Interviewer: This site mixes oily side chains that favor burial with charged ones, mostly acidic, that are costly to take out of water. How does a nanobody accommodate both? The target is a PqqD family protein from Parvimonas, possibly one domain of it: MNDIAFIKPQSFLSWQILEDRVIIKNEKDQSYFEFKDTGFEIIRMILCEEVNIRLIVDRISKIYNVDFNVLLSDVEEFLSNLIKDKLVYI

The starting nanobody is: QVQLQESGGGLVQPGGSLTLSCAASGYSSSMFGMGWFRQAPGKENEGVAAIRFGSGSPTYADSVKGRFTISRDNAKDTVYLRMNSLKPEDTAIYYCASIGLRGNPFDDPDYWGQGTQVTVSS

This is the structural model for those sequences.
């Protein structure tokens, strides 16, 4: 995965950021997604900031005290699924 | 919403084997891994085994190391727990749960299944 490119939300999304979760609606097909805990933190970064995968992994690794390379694999799979579900692009 | 469905529980003799399955459905792309927890009568809930989806790295409780194996079928969003050399002490309700990216994968699961009973009885 290109680790310096910004990860951006698709333009056809609407979302609501709650205290403990993010709810995203795809306005093209009316599907809904819910992100809690680690997914909440990552999605919030993508929706509210300009972030690449390295910055996401750096921040999460400090919050959770987990080795960078282990976390990178986990975050890459998560982002690949977001792309597959048409929530983000790079 | 994520739904987790366990199966494969039952009654088995000491020394026997069982394989539990957990199928994830709904918004499974929001998960980073899955794990198994168990609660025996009169005992607190404890983590048993977990697998991280990205790295595939498993984690086991000391009490089950060498006897239990966790694995994942990526194509089916299904996680398995193969339990060998079962003991009466393994009798419990086994719960499938999602795991986050925390250093201890058994901390604070977000989503839980309904549980499946495993009984090891002579």
């Amino acid at each position: 995965m290109n680790d310096i490119a910004f990860i951006k939300p698709q333009s056809f999304l609407s979302w609501q950021i709650l205290e403990d979760r993010v709810i995203i609606k795809n306005e093209k097909d009316q599907s809904y997604f819910e992100f809690k805990d680690t997914g909440f933190e990552i999605i919030r970064m993508i929706l509210c900031e300009e972030v690449n995968i390295r910055l996401i992994v750096d921040r999460i690794s400090k919050i959770y005290n987990v080795d960078f390379n282990v976390l990178l694999s986990d975050v890459e799979e998560f982002l690949s699924n977001l792309i597959k579900d048409k929530l983000v692009y790079i | 919403q994520v739904q987790l469905q366990e199966s494969g529980g039952g009654l088995v003799q000491p020394g026997g084997s069982l394989t539990l399955s957990c199928a994830a459905s709904g918004y499974s792309s929001s998960m980073f891994g899955m794990g198994w927890f168990r609660q025996a009568p009169g005992k607190e809930n404890e983590g048993v085994a977990a697998i991280r989806f990205g790295s595939g790295s498993p984690t086991y409780a000391d009490s089950v190391k060498g006897r239990f194996t966790i694995s994942r079928d990526n194509a089916k969003d299904t996680v398995y727990l193969r339990m060998n050399s079962l003991k009466p002490e393994d009798t419990a309700i086994y719960y499938c749960a999602s795991i986050g990216l925390r250093g201890n994968p058994f901390d604070d699961p977000d989503y839980w299944g309904q549980g499946t009973q495993v009984t090891v009885s002579s």

Designer: Every structure and binding effect here is a computed estimate that only experiment could confirm. Numbering runs sequentially along each chain, without an antibody scheme, and mutations are always in the binder.

Interviewer: The first round tries F53Y in CDR2. What happens?

Designer: It performs about the same in silico, so the starting design remains the current lead. Either ring only grazes target D74 and E77, apparently leaving the added hydroxyl little to do.

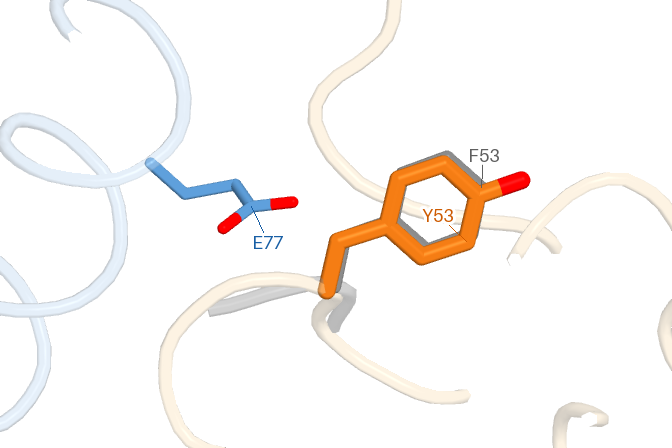
F53Y beside target E77, with the old side chain gray, the new one orange and the target blue. Dashes in these pictures mark polar contacts in a single prediction; only those that persist from model to model count as bonds in the text.

Interviewer: What about G54H in CDR2 with R102Y in CDR3?

Designer: The pair underperforms in silico. Binder G54 skims target S73, D74 and E77, while R102 forms a salt bridge with target D37 and leans on Y64. The variant cannot be placed reliably, and the two effects cannot be separated.

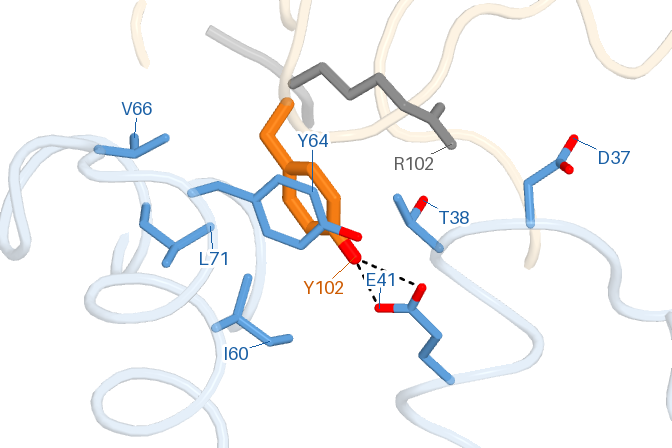
R102Y among target residues including D37, T38 and Y64.

Interviewer: And S29H in CDR1 with F53N?

Designer: That is expected to be a weaker binder. Binder S29 rests against target N81 and hydrogen-bonds to D85. Histidine may fit poorly there, but position 53 also loses its ring, and the new geometry is uncertain.

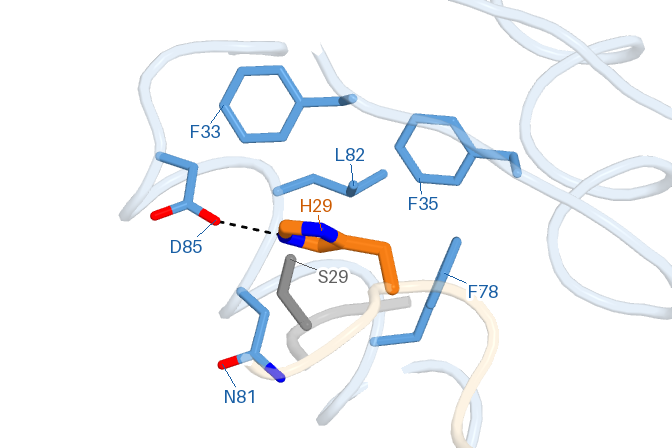
S29H near target F33, F35, N81 and D85.

Interviewer: How do S29P and F32K fare together?

Designer: They underperform by a wide margin in silico, with no dependable pose. Binder F32, in CDR1, nestles against target T38, G39, I42 and F78. Lysine would bring charge into that largely nonpolar pocket, while proline removes the hydroxyl at 29. Either could hurt.

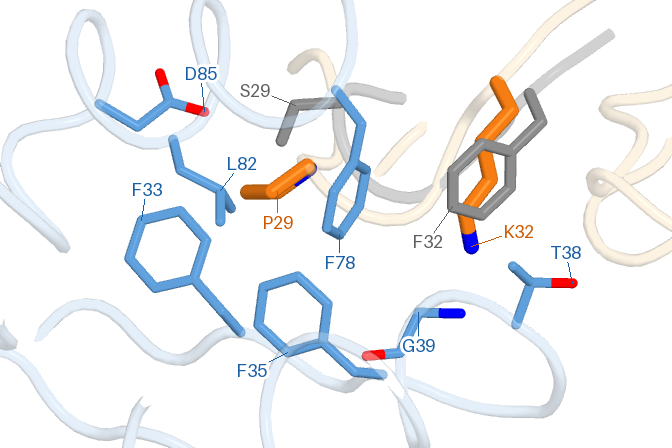
S29P and F32K with target residues including T38, G39, F78 and D85.

Interviewer: What does S30F do in CDR1?

Designer: It outperforms the start in silico and becomes the current lead. Serine lay against target F35 alone, whereas phenylalanine also reaches F33, F78, N81, L82 and D85. Binder S29 adds a backbone hydrogen bond to target N81. Covering this hydrophobic patch between strand and helix probably explains the gain.

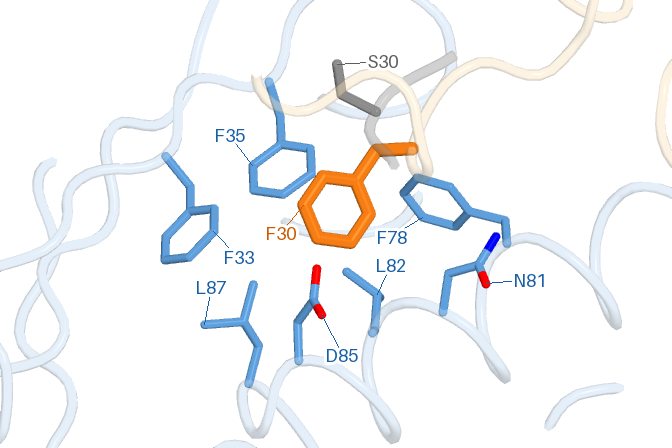
S30F with target residues including F33, F35, F78 and L82.

Interviewer: And F53L with S55P, both in CDR2?

Designer: Expect a much weaker binder than the current lead. Binder S55 makes a backbone hydrogen bond to target D74, which proline, rigid and lacking an amide hydrogen, could disrupt. Without a trustworthy structure, though, F53L may share the blame.

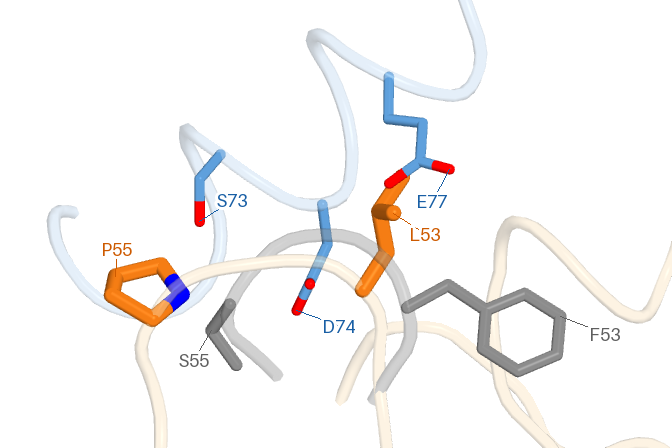
S55P and F53L laid onto the earlier design's pose, beside target S73, D74 and E77.

Interviewer: What about F53D alone?

Designer: It underperforms severely in silico, and its placement is unresolved. Phenylalanine only brushes target D74 and E77, but both are acidic, so an aspartate would plausibly be repelled. Even a position with little contact can be sensitive to charge.

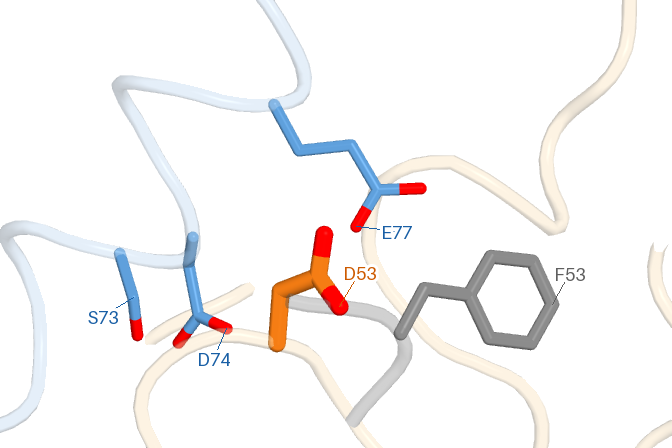
F53D overlaid on the earlier design's pose, near target S73, D74 and E77.

Interviewer: How does F30L compare?

Designer: It is expected to be a stronger binder and becomes the current lead. Leucine keeps target F33, F35, N81 and L82 but gives up F78 and D85. Binder Y111 gains a hydrogen bond to target E34, while binder S29 stops packing against target N81 and binder R72 loses its salt bridge to target E77. Perhaps the smaller hydrophobe lets the interface settle more comfortably.

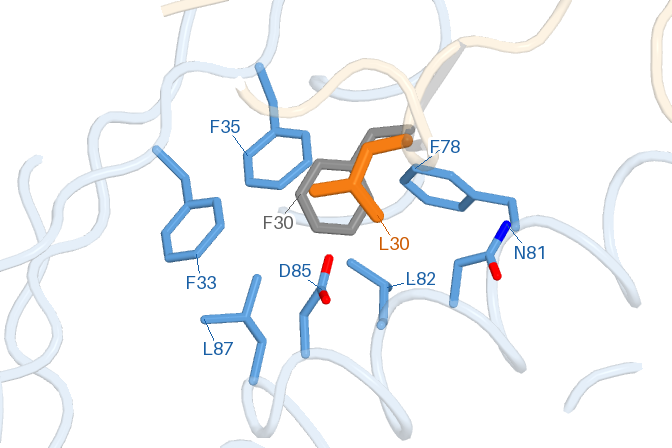
F30L with target residues including F33, F35, N81 and L82.

Interviewer: What comes of S55L?

Designer: It underperforms heavily in silico, yielding no credible pose. Leucine could in principle keep serine's backbone bond to target D74, so the likelier trouble is nonpolar bulk beside that carboxylate.

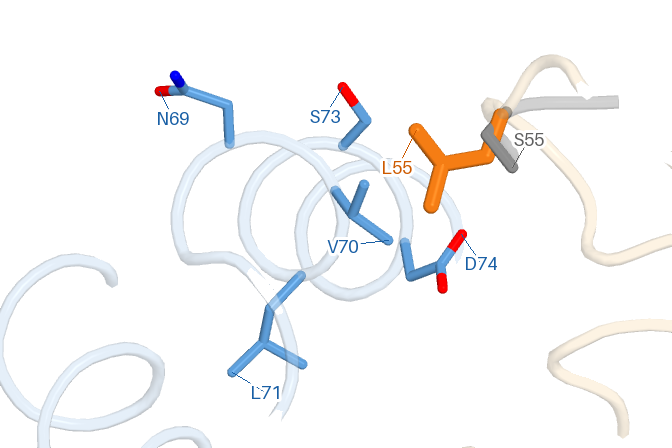
S55L near target V70, S73 and D74.

Interviewer: And F32Y?

Designer: A far weaker binder is expected. The only addition is a hydroxyl, which the pocket of target T38, G39, I42 and F78 may have no room or partner for. No reliable structure confirms that reading.

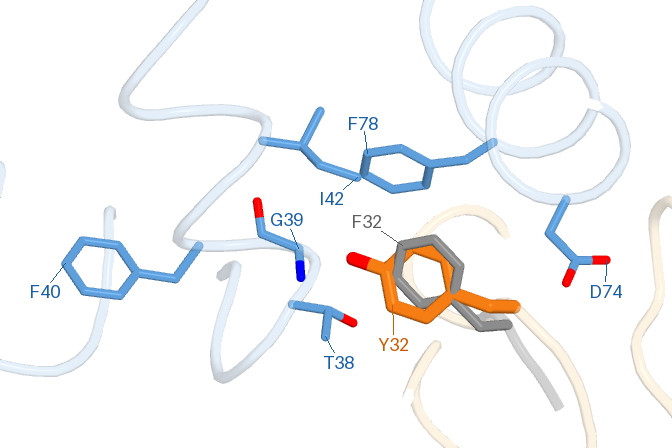
F32Y amid target T38, G39, I42 and F78.

Interviewer: What does R102Y do by itself?

Designer: It underperforms the current lead in silico. Tyrosine lies against target D37, T38 and Y64 but cannot form arginine's salt bridge to D37. Binder L101 and Y111 also lose their packing against target Y64 and K36, respectively. New CDR2 contacts with target V70 apparently do not compensate.

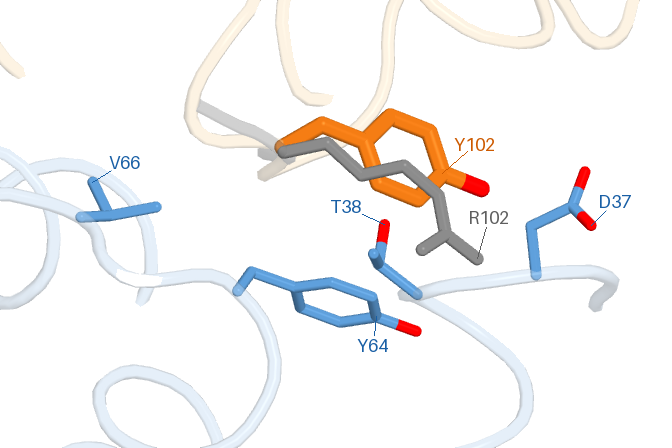
R102Y beside target D37, T38, Y64 and V66.

Interviewer: This round combines F53Y with D110S in CDR3. How does it do?

Designer: It outperforms in silico, and both mutations enter the current lead. Binder D110 rested on target K36, close to the like charge of target D37; serine instead hydrogen-bonds to D37. Binder Y53 remains peripheral. Elsewhere, binder S55 gains a hydrogen bond to target D74, binder S29 settles back against target N81, and binder D108 no longer sits near target D37, although binder R52 and R102 lose their salt bridges. Relieved repulsion is a plausible cause, since F53Y alone was neutral earlier, but D110S is not tested separately.

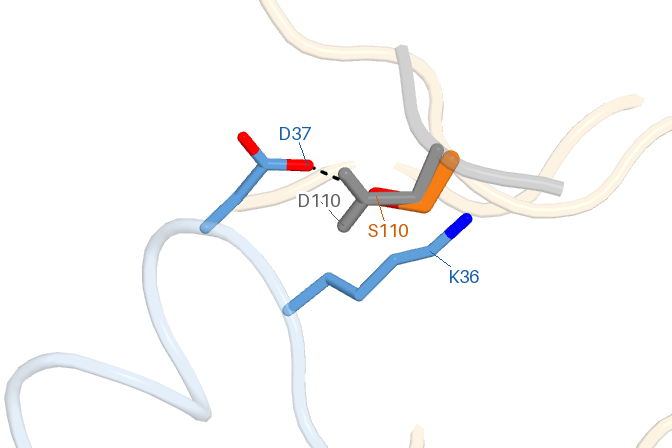
D110S beside target K36 and D37.

Interviewer: What about R102S?

Designer: That is expected to be a much weaker binder. Both residues touch target Y64, so their own contacts do not explain it. At target D74, binder S55 loses a hydrogen bond while binder R52 regains its salt bridge. Given the tyrosine result too, positive charge at 102 may help on this acidic surface.

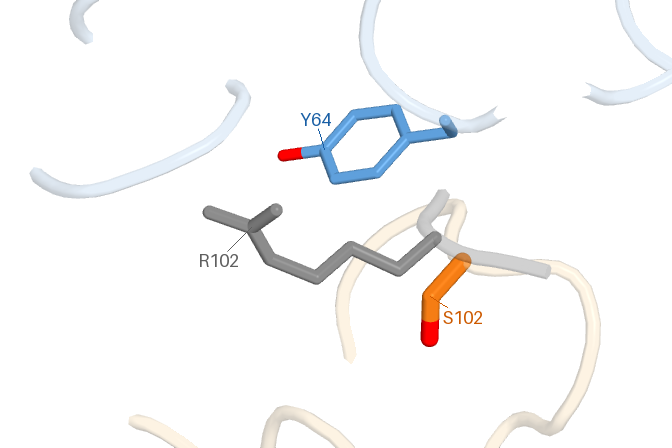
R102S next to target Y64.

Interviewer: And S55T?

Designer: In silico, it underperforms. Serine bonds to target D74 through both backbone and side chain, whereas threonine merely skims target V70, S73 and D74. Binder R52 trades packing against D74 for a salt bridge. As with leucine, the extra bulk seems to disturb a close fit.

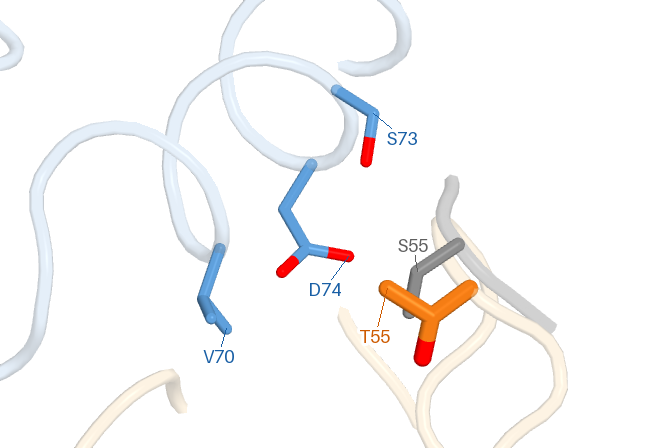
S55T beside target V70, S73 and D74.

Interviewer: How does L101Y in CDR3 fare?

Designer: It underperforms sharply in silico. Leucine makes a backbone hydrogen bond to target T38 and fits among T38, Y64, L71 and D74. Tyrosine keeps all that, reaches target V66 and hydrogen-bonds to D74, though binder R52 stops packing there. The contacts do not account for so large a drop; crowding is one possibility.

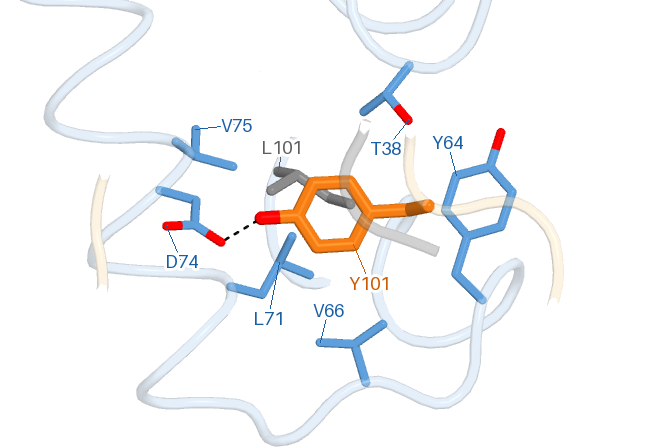
L101Y among target T38, Y64, V66, L71 and D74.

Interviewer: And L101W?

Designer: It too is expected to be a far weaker binder, this time without a convincing pose. Both aromatic results suggest that the space between target T38, Y64 and L71 suits leucine's size.

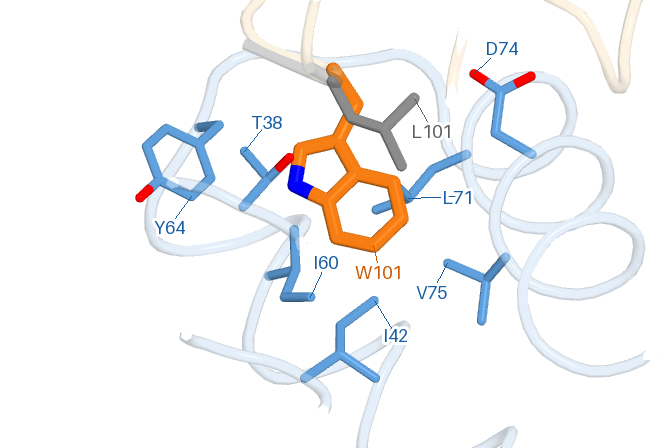
L101W with target residues including T38, I42, Y64 and L71.

Interviewer: What happens with S29F plus F32Y?

Designer: They underperform greatly in silico, leaving the binding geometry unsettled. Phenylalanine cannot reproduce serine's hydrogen bond to target D85, but F32Y was already damaging alone, so the cost of S29F is unknown.

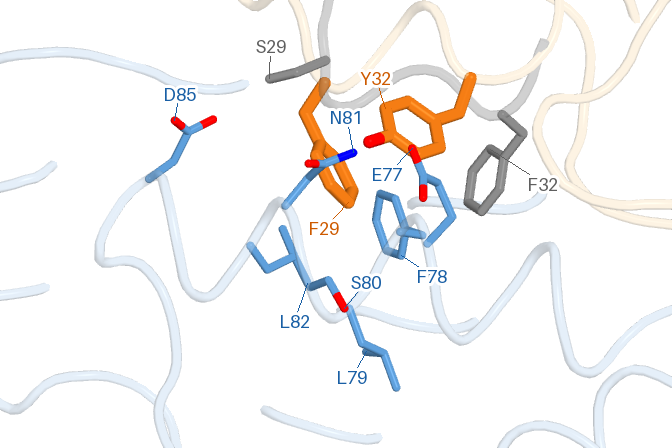
F32Y and S29F laid onto the earlier design's pose, near target F78, N81, L82 and D85.

Interviewer: Which design comes out best overall?

Designer: The one carrying S30L, F53Y and D110S. It is expected to be a much stronger binder than the start, with moderate confidence in its modelled interface. Its sequence is: QVQLQESGGGLVQPGGSLTLSCAASGYSSLMFGMGWFRQAPGKENEGVAAIRYGSGSPTYADSVKGRFTISRDNAKDTVYLRMNSLKPEDTAIYYCASIGLRGNPFDDPSYWGQGTQVTVSS

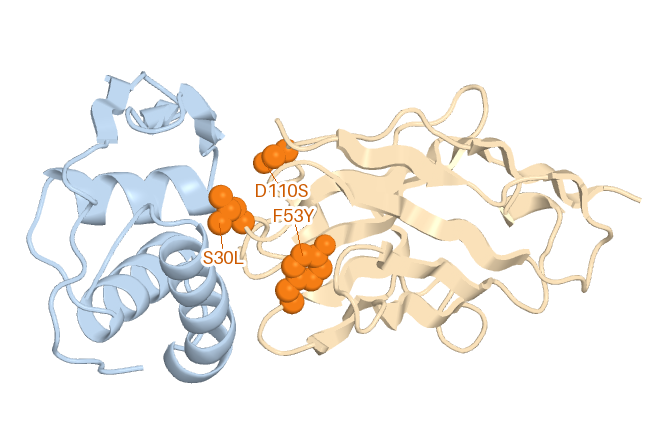
The whole final complex, with the target pale blue, the binder pale orange and side chains that differ from the start as orange spheres.

Interviewer: So what does this target want from a binder?

Designer: The predictions favor closely sized hydrophobic anchors: binder L30 on target F33, F35 and L82, binder F32 against target I42 and F78, and binder L101 beside target Y64 and L71. Around them, they favor small hydrogen-bonding residues, with serines at binder positions 29, 55 and 110 meeting target D85, D74 and D37, respectively. Arginine is preferred at binder 102, and phenylalanine or tyrosine at 53. They disfavor acidic side chains facing the target's carboxylates, tyrosine at 32, added bulk at 55 and large aromatics at 101, even where the larger residue makes more contacts.